Nanobody variants against a YdaS family helix-turn-helix protein

The target is a YdaS family helix-turn-helix protein from Burkholderiaceae, possibly a single domain of it: MNTATHTTKNPAIADAICHFRSMTEMACALGLSGHQVIQDWVRRGVVPAEHCSKVEKLTGVPSEKLNSRVDWDFYRQSNRAPADSKEVV

The starting binder is a nanobody, numbered sequentially along its chain: QVQLVESGGGLVQAGGSLRLSCAASGSTSNINSMGWYRQAPGKQRELVAVIVFNGIVAYADSVEGRSTISSDNAKNTVYLQLSSLKPEDTAVYYCNAKTLPGPFGYRIDAYWGQGTQVTVSS

Backbone model:
């Protein structure tokens, strides 16, 4: 029986999705409008940068693998620069 | 609670093909994904292929175009067909299953098979 209807170029997205019982549940956990947002991520092979941290928190899948288009080392240093950042703690 | 048994490994010449099988038994109703990983000597374990919800499939770049993962839900079995094998595909191949323990968590339980050796000679 052939079962693949959606192939993603990014295995990290498949790994993240398996932490939920459905794409609808994942969308709900992330505060997204619906499972179609998750389907778009599967199709593109990338999680938008603004969602990577919460996906990583919920699943343990590294943001670097979820979105390889972002220079996470540079991004984290830049975010550290604001004087009022509590993420330094 | 989930037992995984791999089969189908062995020695094959470069350019050849193998079909790996992984049968799941035990408490299989909560399995969200099954997949194949491999580990060559001196390297970290890496994903080869995964199928999630019996509908979402992903492949590592190193095997894309040369591998197919599929499932037989009636038998709780997943298959990995590897073709155009290269010596760098030599590794122990492990079956993996991930389950959710219940309705309340994002925590998964991961189960691993014993591994099956694939050796590709030049």
């Amino acid at each position: 029986m052939n079962t693949a209807t959606h192939t993603t170029k990014n295995p990290a997205i498949a790994d993240a999705i398996c932490h939920f019982r459905s794409m609808t549940e994942m969308a709900c956990a992330l505060g997204l409008s619906g499972h179609q947002v998750i389907q778009d991520w599967v199709r593109r092979g990338v999680v938008p940068a603004e969602h990577c941290s919460k996906v990583e928190k919920l699943t343990g899948v590294p943001s670097e693998k979820l979105n390889s288009r972002v220079d996470w080392d540079f991004y984290r240093q830049s975010n550290r620069a604001p004087a009022d950042s509590k993420e330094v703690v | 609670q989930v037992q995984l048994v791999e089969s189908g490994g062995g020695l094959v010449q470069a350019g050849g093909s193998l079909r790996l099988s992984c049968a799941a038994s035990g408490s299989t109703s909560n399995i969200n994904s099954m997949g194949w990983y491999r580990q060559a000597p001196g390297k970290q374990r890496e994903l080869v292929a995964v199928i999630v919800f019996n509908g979402i499939v992903a492949y590592a770049d190193s095997v894309e175009g040369r591998s197919t993962i599929s499932s037989d839900n009636a038998k709780n079995t997943v298959y990995l067909q590897l073709s155009s094998l290269k010596p760098e595909d030599t590794a122990v191949y492990y079956c993996n299953a991930k389950t959710l323990p219940g309705p309340f968590g994002y925590r998964i339980d991961a189960y691993w098979g014993q591994g099956t050796q694939v050796t590709v000679s030049s």

The structures and effects described here are all computational predictions, and none has been tested experimentally.

The first variant is N54→M, in the binder's CDR2, where the asparagine only grazes target T3. The change is predicted to be roughly neutral for binding, so the starting design remains the incumbent. Methionine rests against target I17 and S22, but the binder's neighbouring F53 loses those same residues and R21. The gain and the loss probably cancel.

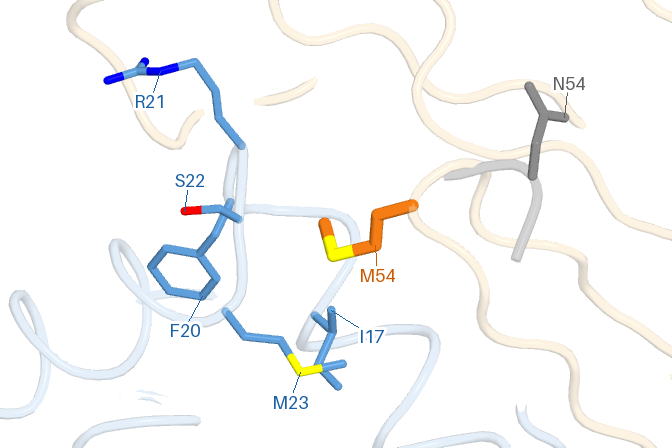
N54→M near target I17, S22 and M23, with the old binder laid onto the new pose, the old side chain gray, the new one orange and target residues blue. Only one of the repeated predictions is pictured each time, with dashes for its possible hydrogen bonds; a bond that most other predictions lack is treated as absent in the text.

In CDR3, F104→D replaces a phenylalanine that only brushes target R21. The predicted verdict is that binding worsens, and the change is dropped. An aspartate might in principle pair with the arginine, but the variant has no reliable modelled pose. The ring's slight contact does not explain the loss; it may instead help to shape the loop.

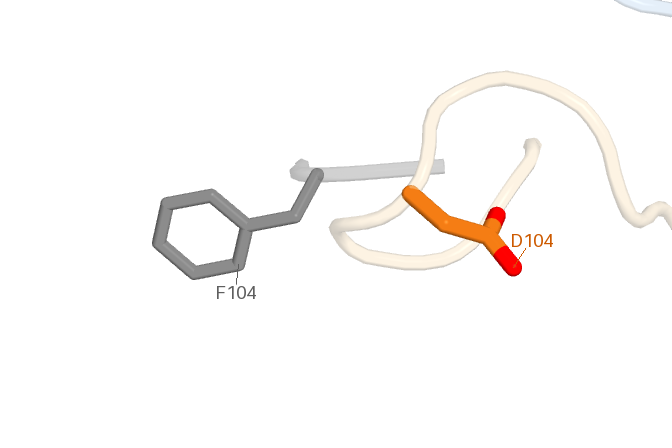
F104→D, with the variant laid onto the earlier design's pose and no target residue close enough to draw.

V52→Y changes a CDR2 valine that sits against A14 and C18 on a target helix. This variant is predicted to lose a great deal of affinity and is set aside. The complex can no longer be placed with confidence, likely because a space suited to valine cannot take an aromatic ring.

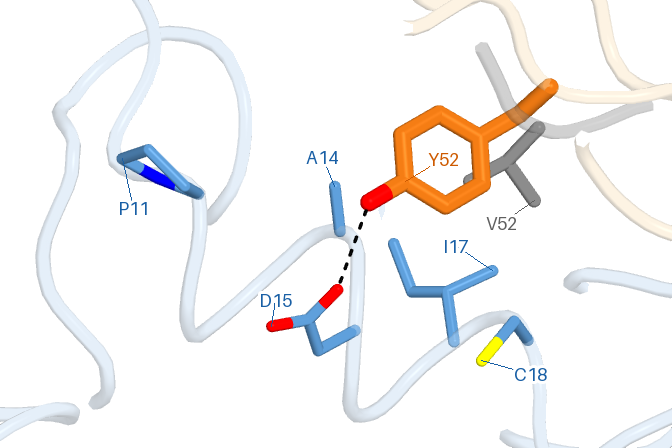
V52→Y beside target A14, I17 and C18.

Also in CDR2, I56→M alters a residue in contact with target I17 and M23. Introduced into the binder, it severely compromises predicted affinity and is not kept. No dependable pose emerges. Methionine is hydrophobic too, so shape is the likelier cause: a long, flexible chain replaces a compact one that branches next to the backbone.

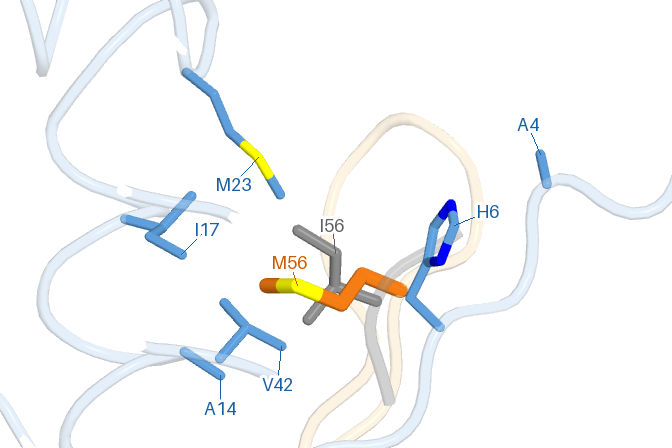
I56→M among target A14, I17, M23 and V42.

N32→V is in CDR1, where the asparagine hydrogen-bonds to the target backbone at C18 and F20. Following this change, the binder is expected to bind less tightly, and the incumbent stays. Valine touches target C18, and binder F104 picks up target F20, but a hydrocarbon side chain cannot form hydrogen bonds. The added packing apparently fails to make up for them.

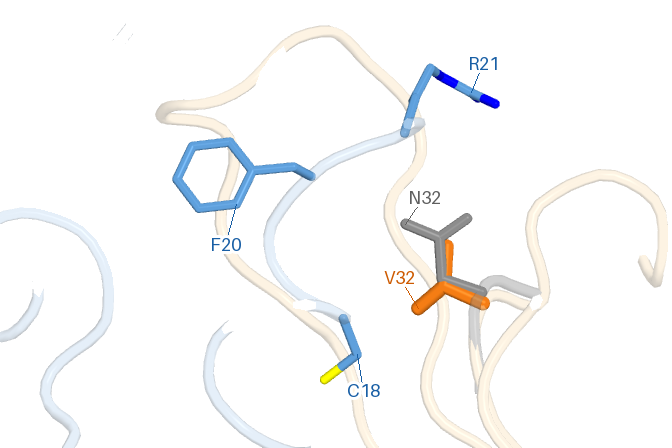
N32→V next to target C18, F20 and R21.

L100→Y enlarges a CDR3 leucine lying against target H19, F20 and R21. The predicted call is reduced binding, so leucine is retained. Tyrosine reaches the same target residues, while binder F53 loses target I17 and S22. The larger ring seems to disturb packing elsewhere without finding a new partner.

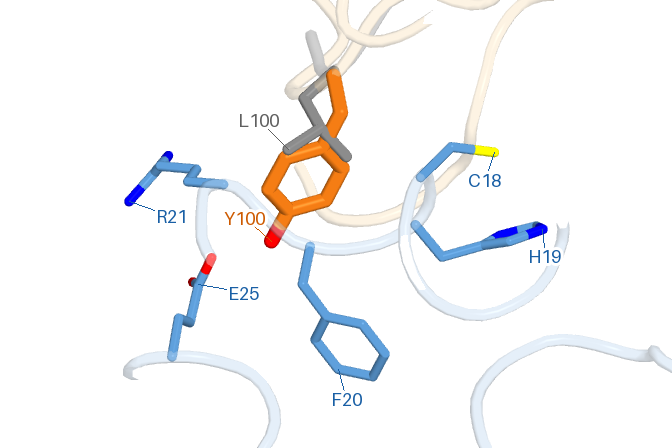
L100→Y against target H19, F20 and R21.

K98→D reverses the charge of a CDR3 lysine that forms a salt bridge with target D15. The change is predicted to hurt binding badly and is discarded. The resulting pose is too uncertain to interpret, but the chemistry suggests a cause: an attractive pair is gone, and a negative side chain now lies near an acidic target residue.

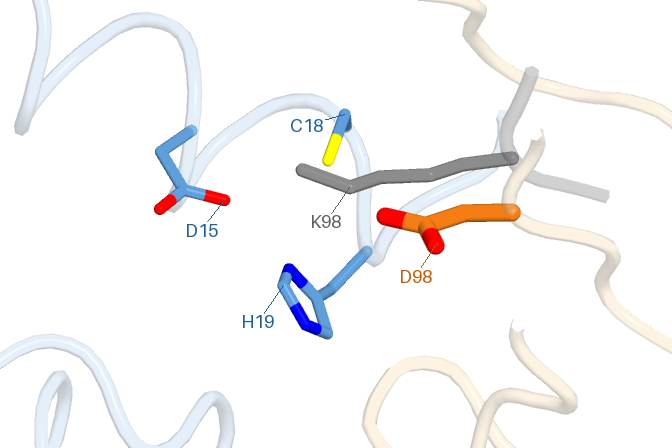
K98→D near target D15, C18 and H19.

N32→R returns to the CDR1 asparagine and its hydrogen bonds to the backbone of target C18 and F20. The verdict on predicted binding is an improvement, and this variant becomes the incumbent. Arginine lies along target C18 and R21 and hydrogen-bonds to the backbone of F20 and R21, while binder I56 loses target I17. Its long stem and guanidinium tip combine packing with hydrogen bonding, which seems to outweigh the nearby positive charge of target R21.

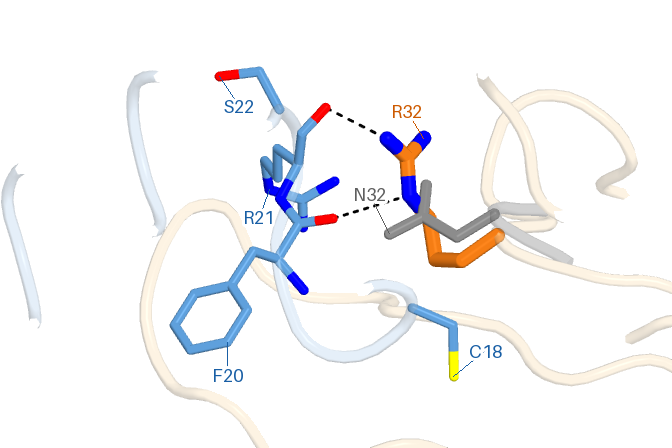
N32→R with target C18, F20, R21 and S22.

F53→E puts an acid in place of the CDR2 ring that covers target I17, R21 and S22. The variant loses much of its predicted affinity and is not taken forward. Glutamate makes no lasting contact with the target, even with R21 close by, and binder R32 loses its hydrogen bond to the R21 backbone. The site appears to need a broad nonpolar surface more than an opposite charge.

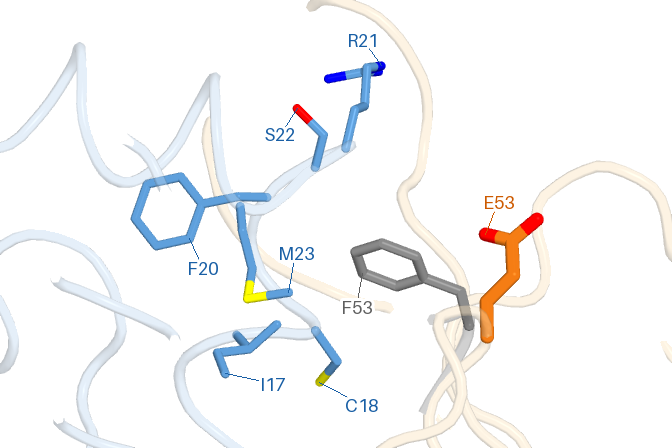
F53→E near target I17, F20, R21 and S22.

I108→M changes a CDR3 isoleucine that rests on target H19. With methionine introduced, predicted affinity is compromised, and the incumbent holds. The new side chain touches target C18 as well as H19, so the contacts do not account for the decline. Holding a more flexible chain in place may carry a cost.

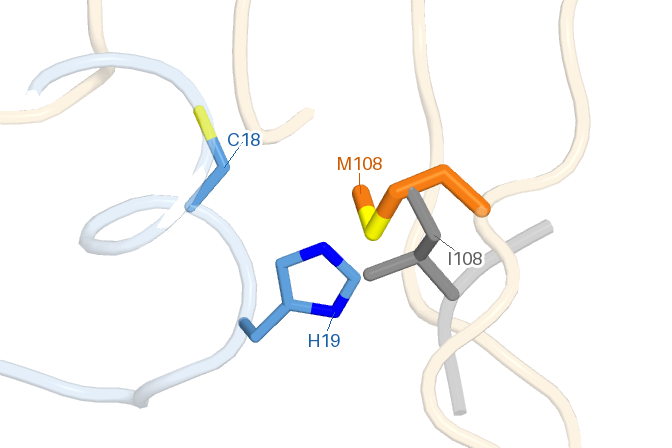
I108→M beside target C18 and H19.

I108→L swaps the same isoleucine, still on target H19, for its isomer. The binder is expected to bind about as tightly as the incumbent, which is left unchanged. Leucine reaches target C18 and H19 just as methionine does. Comparing the two suggests that a branched side chain suits this position, and that touching C18 brings little by itself.

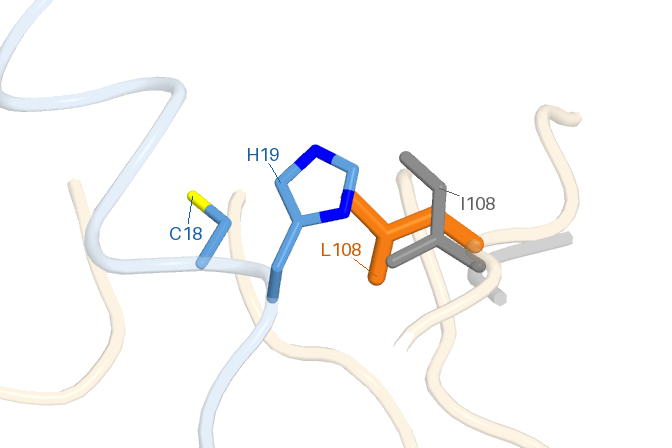
I108→L beside target C18 and H19.

R32→K keeps the positive charge of the CDR1 arginine, which contacts target C18 and R21 and hydrogen-bonds to the backbone of F20 and R21. The predicted call is sharply reduced binding, so arginine stays. Lysine only skims C18 and R21, and the hydrogen bonds disappear. Charge alone is evidently not enough. Asparagine and arginine both have flat polar ends that engage the target backbone, which neither valine nor lysine does here.

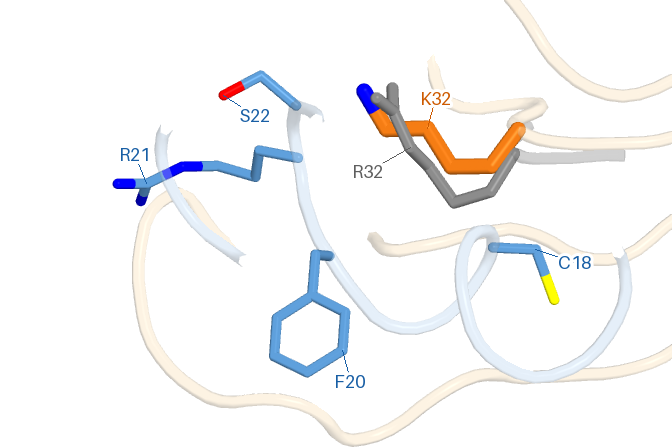
R32→K with target C18, F20, R21 and S22.

V52→W places the largest side chain at the CDR2 valine, which in the incumbent contacts target A14. The change is predicted to hurt binding severely and is dropped. Tryptophan spreads over target P11, A14, D15 and C18 and hydrogen-bonds to the A14 backbone, and binder I56 gains target T8. However, binder F53 comes away from target I17, R21 and S22. As with tyrosine, bulk is the likely problem, here apparently wedging the neighbouring ring off its site.

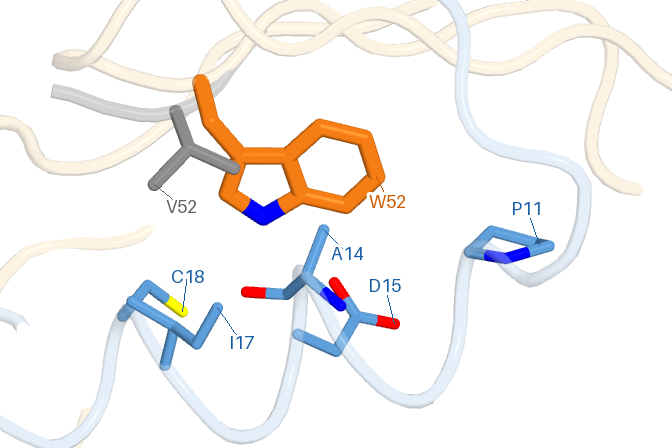
V52→W along target P11, A14, D15 and C18.

A58→G removes the CDR2 methyl group that sits against target P11. The predicted verdict is much worse binding, and alanine is kept. Glycine hardly reaches target T8 and P11, and binder Y106 loses target L58, although binder S33 gains target C18. Glycine probably leaves a gap at the proline and may loosen the adjacent stretch, where binder G55 and V57 pair with the target backbone.

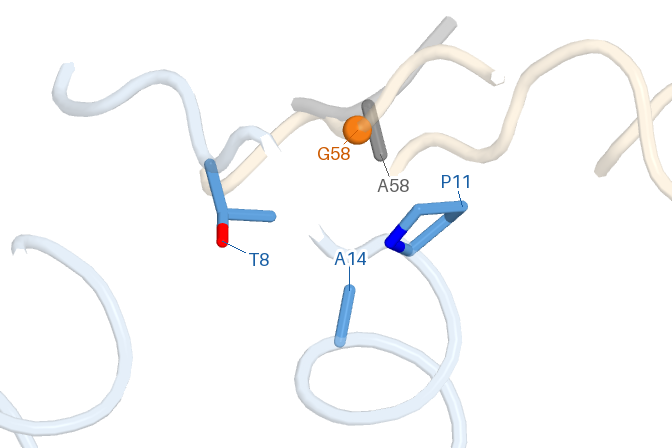
A58→G near target T8, P11 and A14.

A58→K instead gives that alanine, next to target P11, a long charged side chain. This variant is predicted to lose affinity heavily and is also set aside. It yields no trustworthy pose. Together with the glycine result, this suggests a close fit with room for a methyl group but not for lysine.

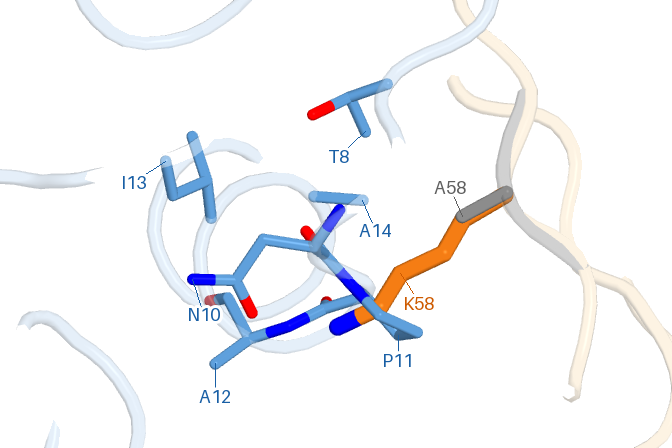
A58→K near target T8, P11 and A14, with the variant laid onto the earlier design's pose.

L100→Y is now made in the incumbent carrying R32, where the CDR3 leucine contacts target F20 and R21. Introduced here, it greatly compromises predicted affinity and is not adopted. Tyrosine holds only R21, and binder Y106 loses target F20 and L58. In both backgrounds another aromatic residue of the binder loses contacts, which suggests that tyrosine is too bulky for this spot.

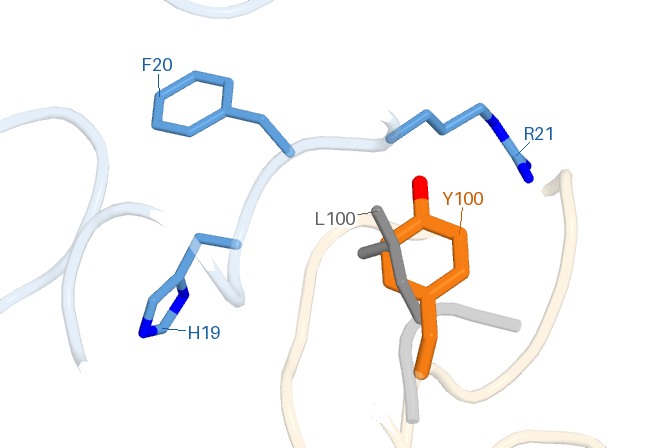
L100→Y with target H19, F20 and R21.

F53→H substitutes a smaller, more polar ring for the CDR2 phenylalanine on target I17, R21 and S22. Following the change, the binder is expected to bind far less tightly, and phenylalanine stays. Histidine makes only glancing contact with target F20, R21 and S22. Binder S33 gains target C18, but binder R32 loses its hydrogen bond to the R21 backbone, as it does with glutamate. The phenyl ring may therefore both pack and help hold this target loop in reach of R32.

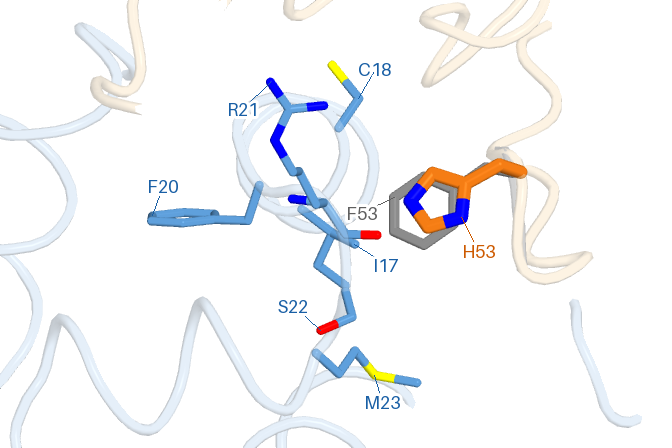
F53→H near target I17, F20, R21 and S22.

I56→V trims a methyl group from the CDR2 isoleucine, which in the incumbent touches target V42. The predicted call is enhanced binding, and the variant becomes the incumbent. Valine keeps V42 and adds target A14, while binder V52 gains target I17. The shorter branched side chain probably lets CDR2 settle closer to the helix, which also fits the poor result with the longer methionine.

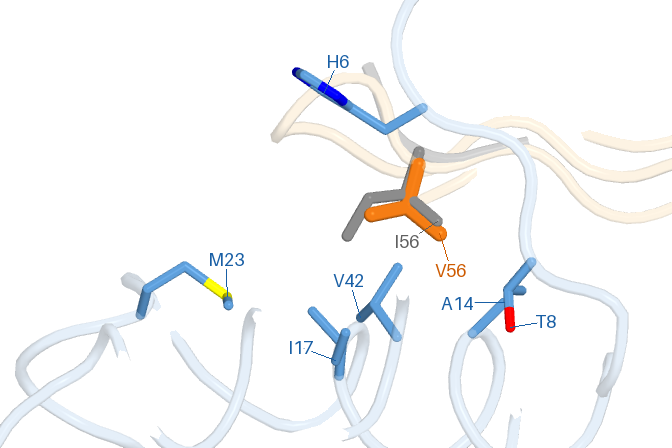
I56→V among target A14, I17, M23 and V42.

The best design overall carries N32→R and I56→V. It has a confidently modelled interface and is predicted to bind far better than the starting nanobody.

Its sequence is: QVQLVESGGGLVQAGGSLRLSCAASGSTSNIRSMGWYRQAPGKQRELVAVIVFNGVVAYADSVEGRSTISSDNAKNTVYLQLSSLKPEDTAVYYCNAKTLPGPFGYRIDAYWGQGTQVTVSS

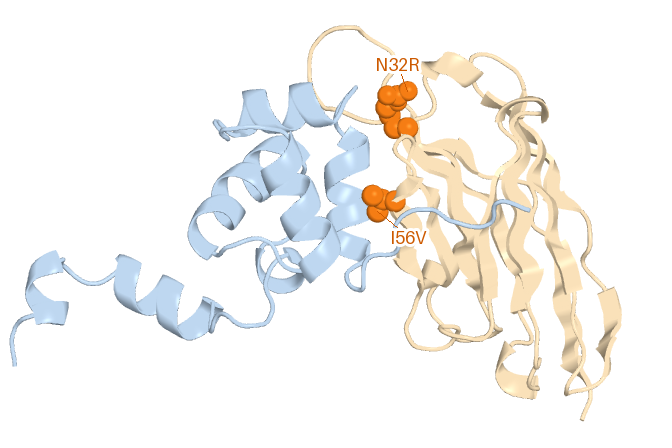
The whole final complex, with the target pale blue, the binder pale orange and the changed side chains, R32 and V56, as orange spheres.

Against the target surface formed by P11, A14, I17, C18 and V42, the predictions favor small nonpolar side chains in CDR2: valine at binder positions 52 and 56, and alanine at 58. Beside them, binder G55 and V57 pair backbone to backbone with the target's H6 to T8 stretch, though no variant tests these positions.

Around the target's F20 to S22 loop, the predictions favor phenylalanine at binder position 53, leucine at 100 and arginine at 32, which hydrogen-bonds to the target backbone. In the final model, binder G102, F104 and G105 also hydrogen-bond through their backbones to target R21, and binder Y106 covers target H19, F20 and L58. Target D15 is best met by the binder's positive K98, and target H19 by isoleucine or leucine at 108. Binder position 54 tolerates either asparagine or methionine.

The predictions disfavor large rings at binder positions 52 and 100, methionine at 56 and 108, glycine or lysine at 58, valine or lysine at 32, polar replacements for F53, and aspartate at 98 or 104. Overall they favor side chains that fit closely and leave their neighbours' packing intact over those that simply touch more of the target.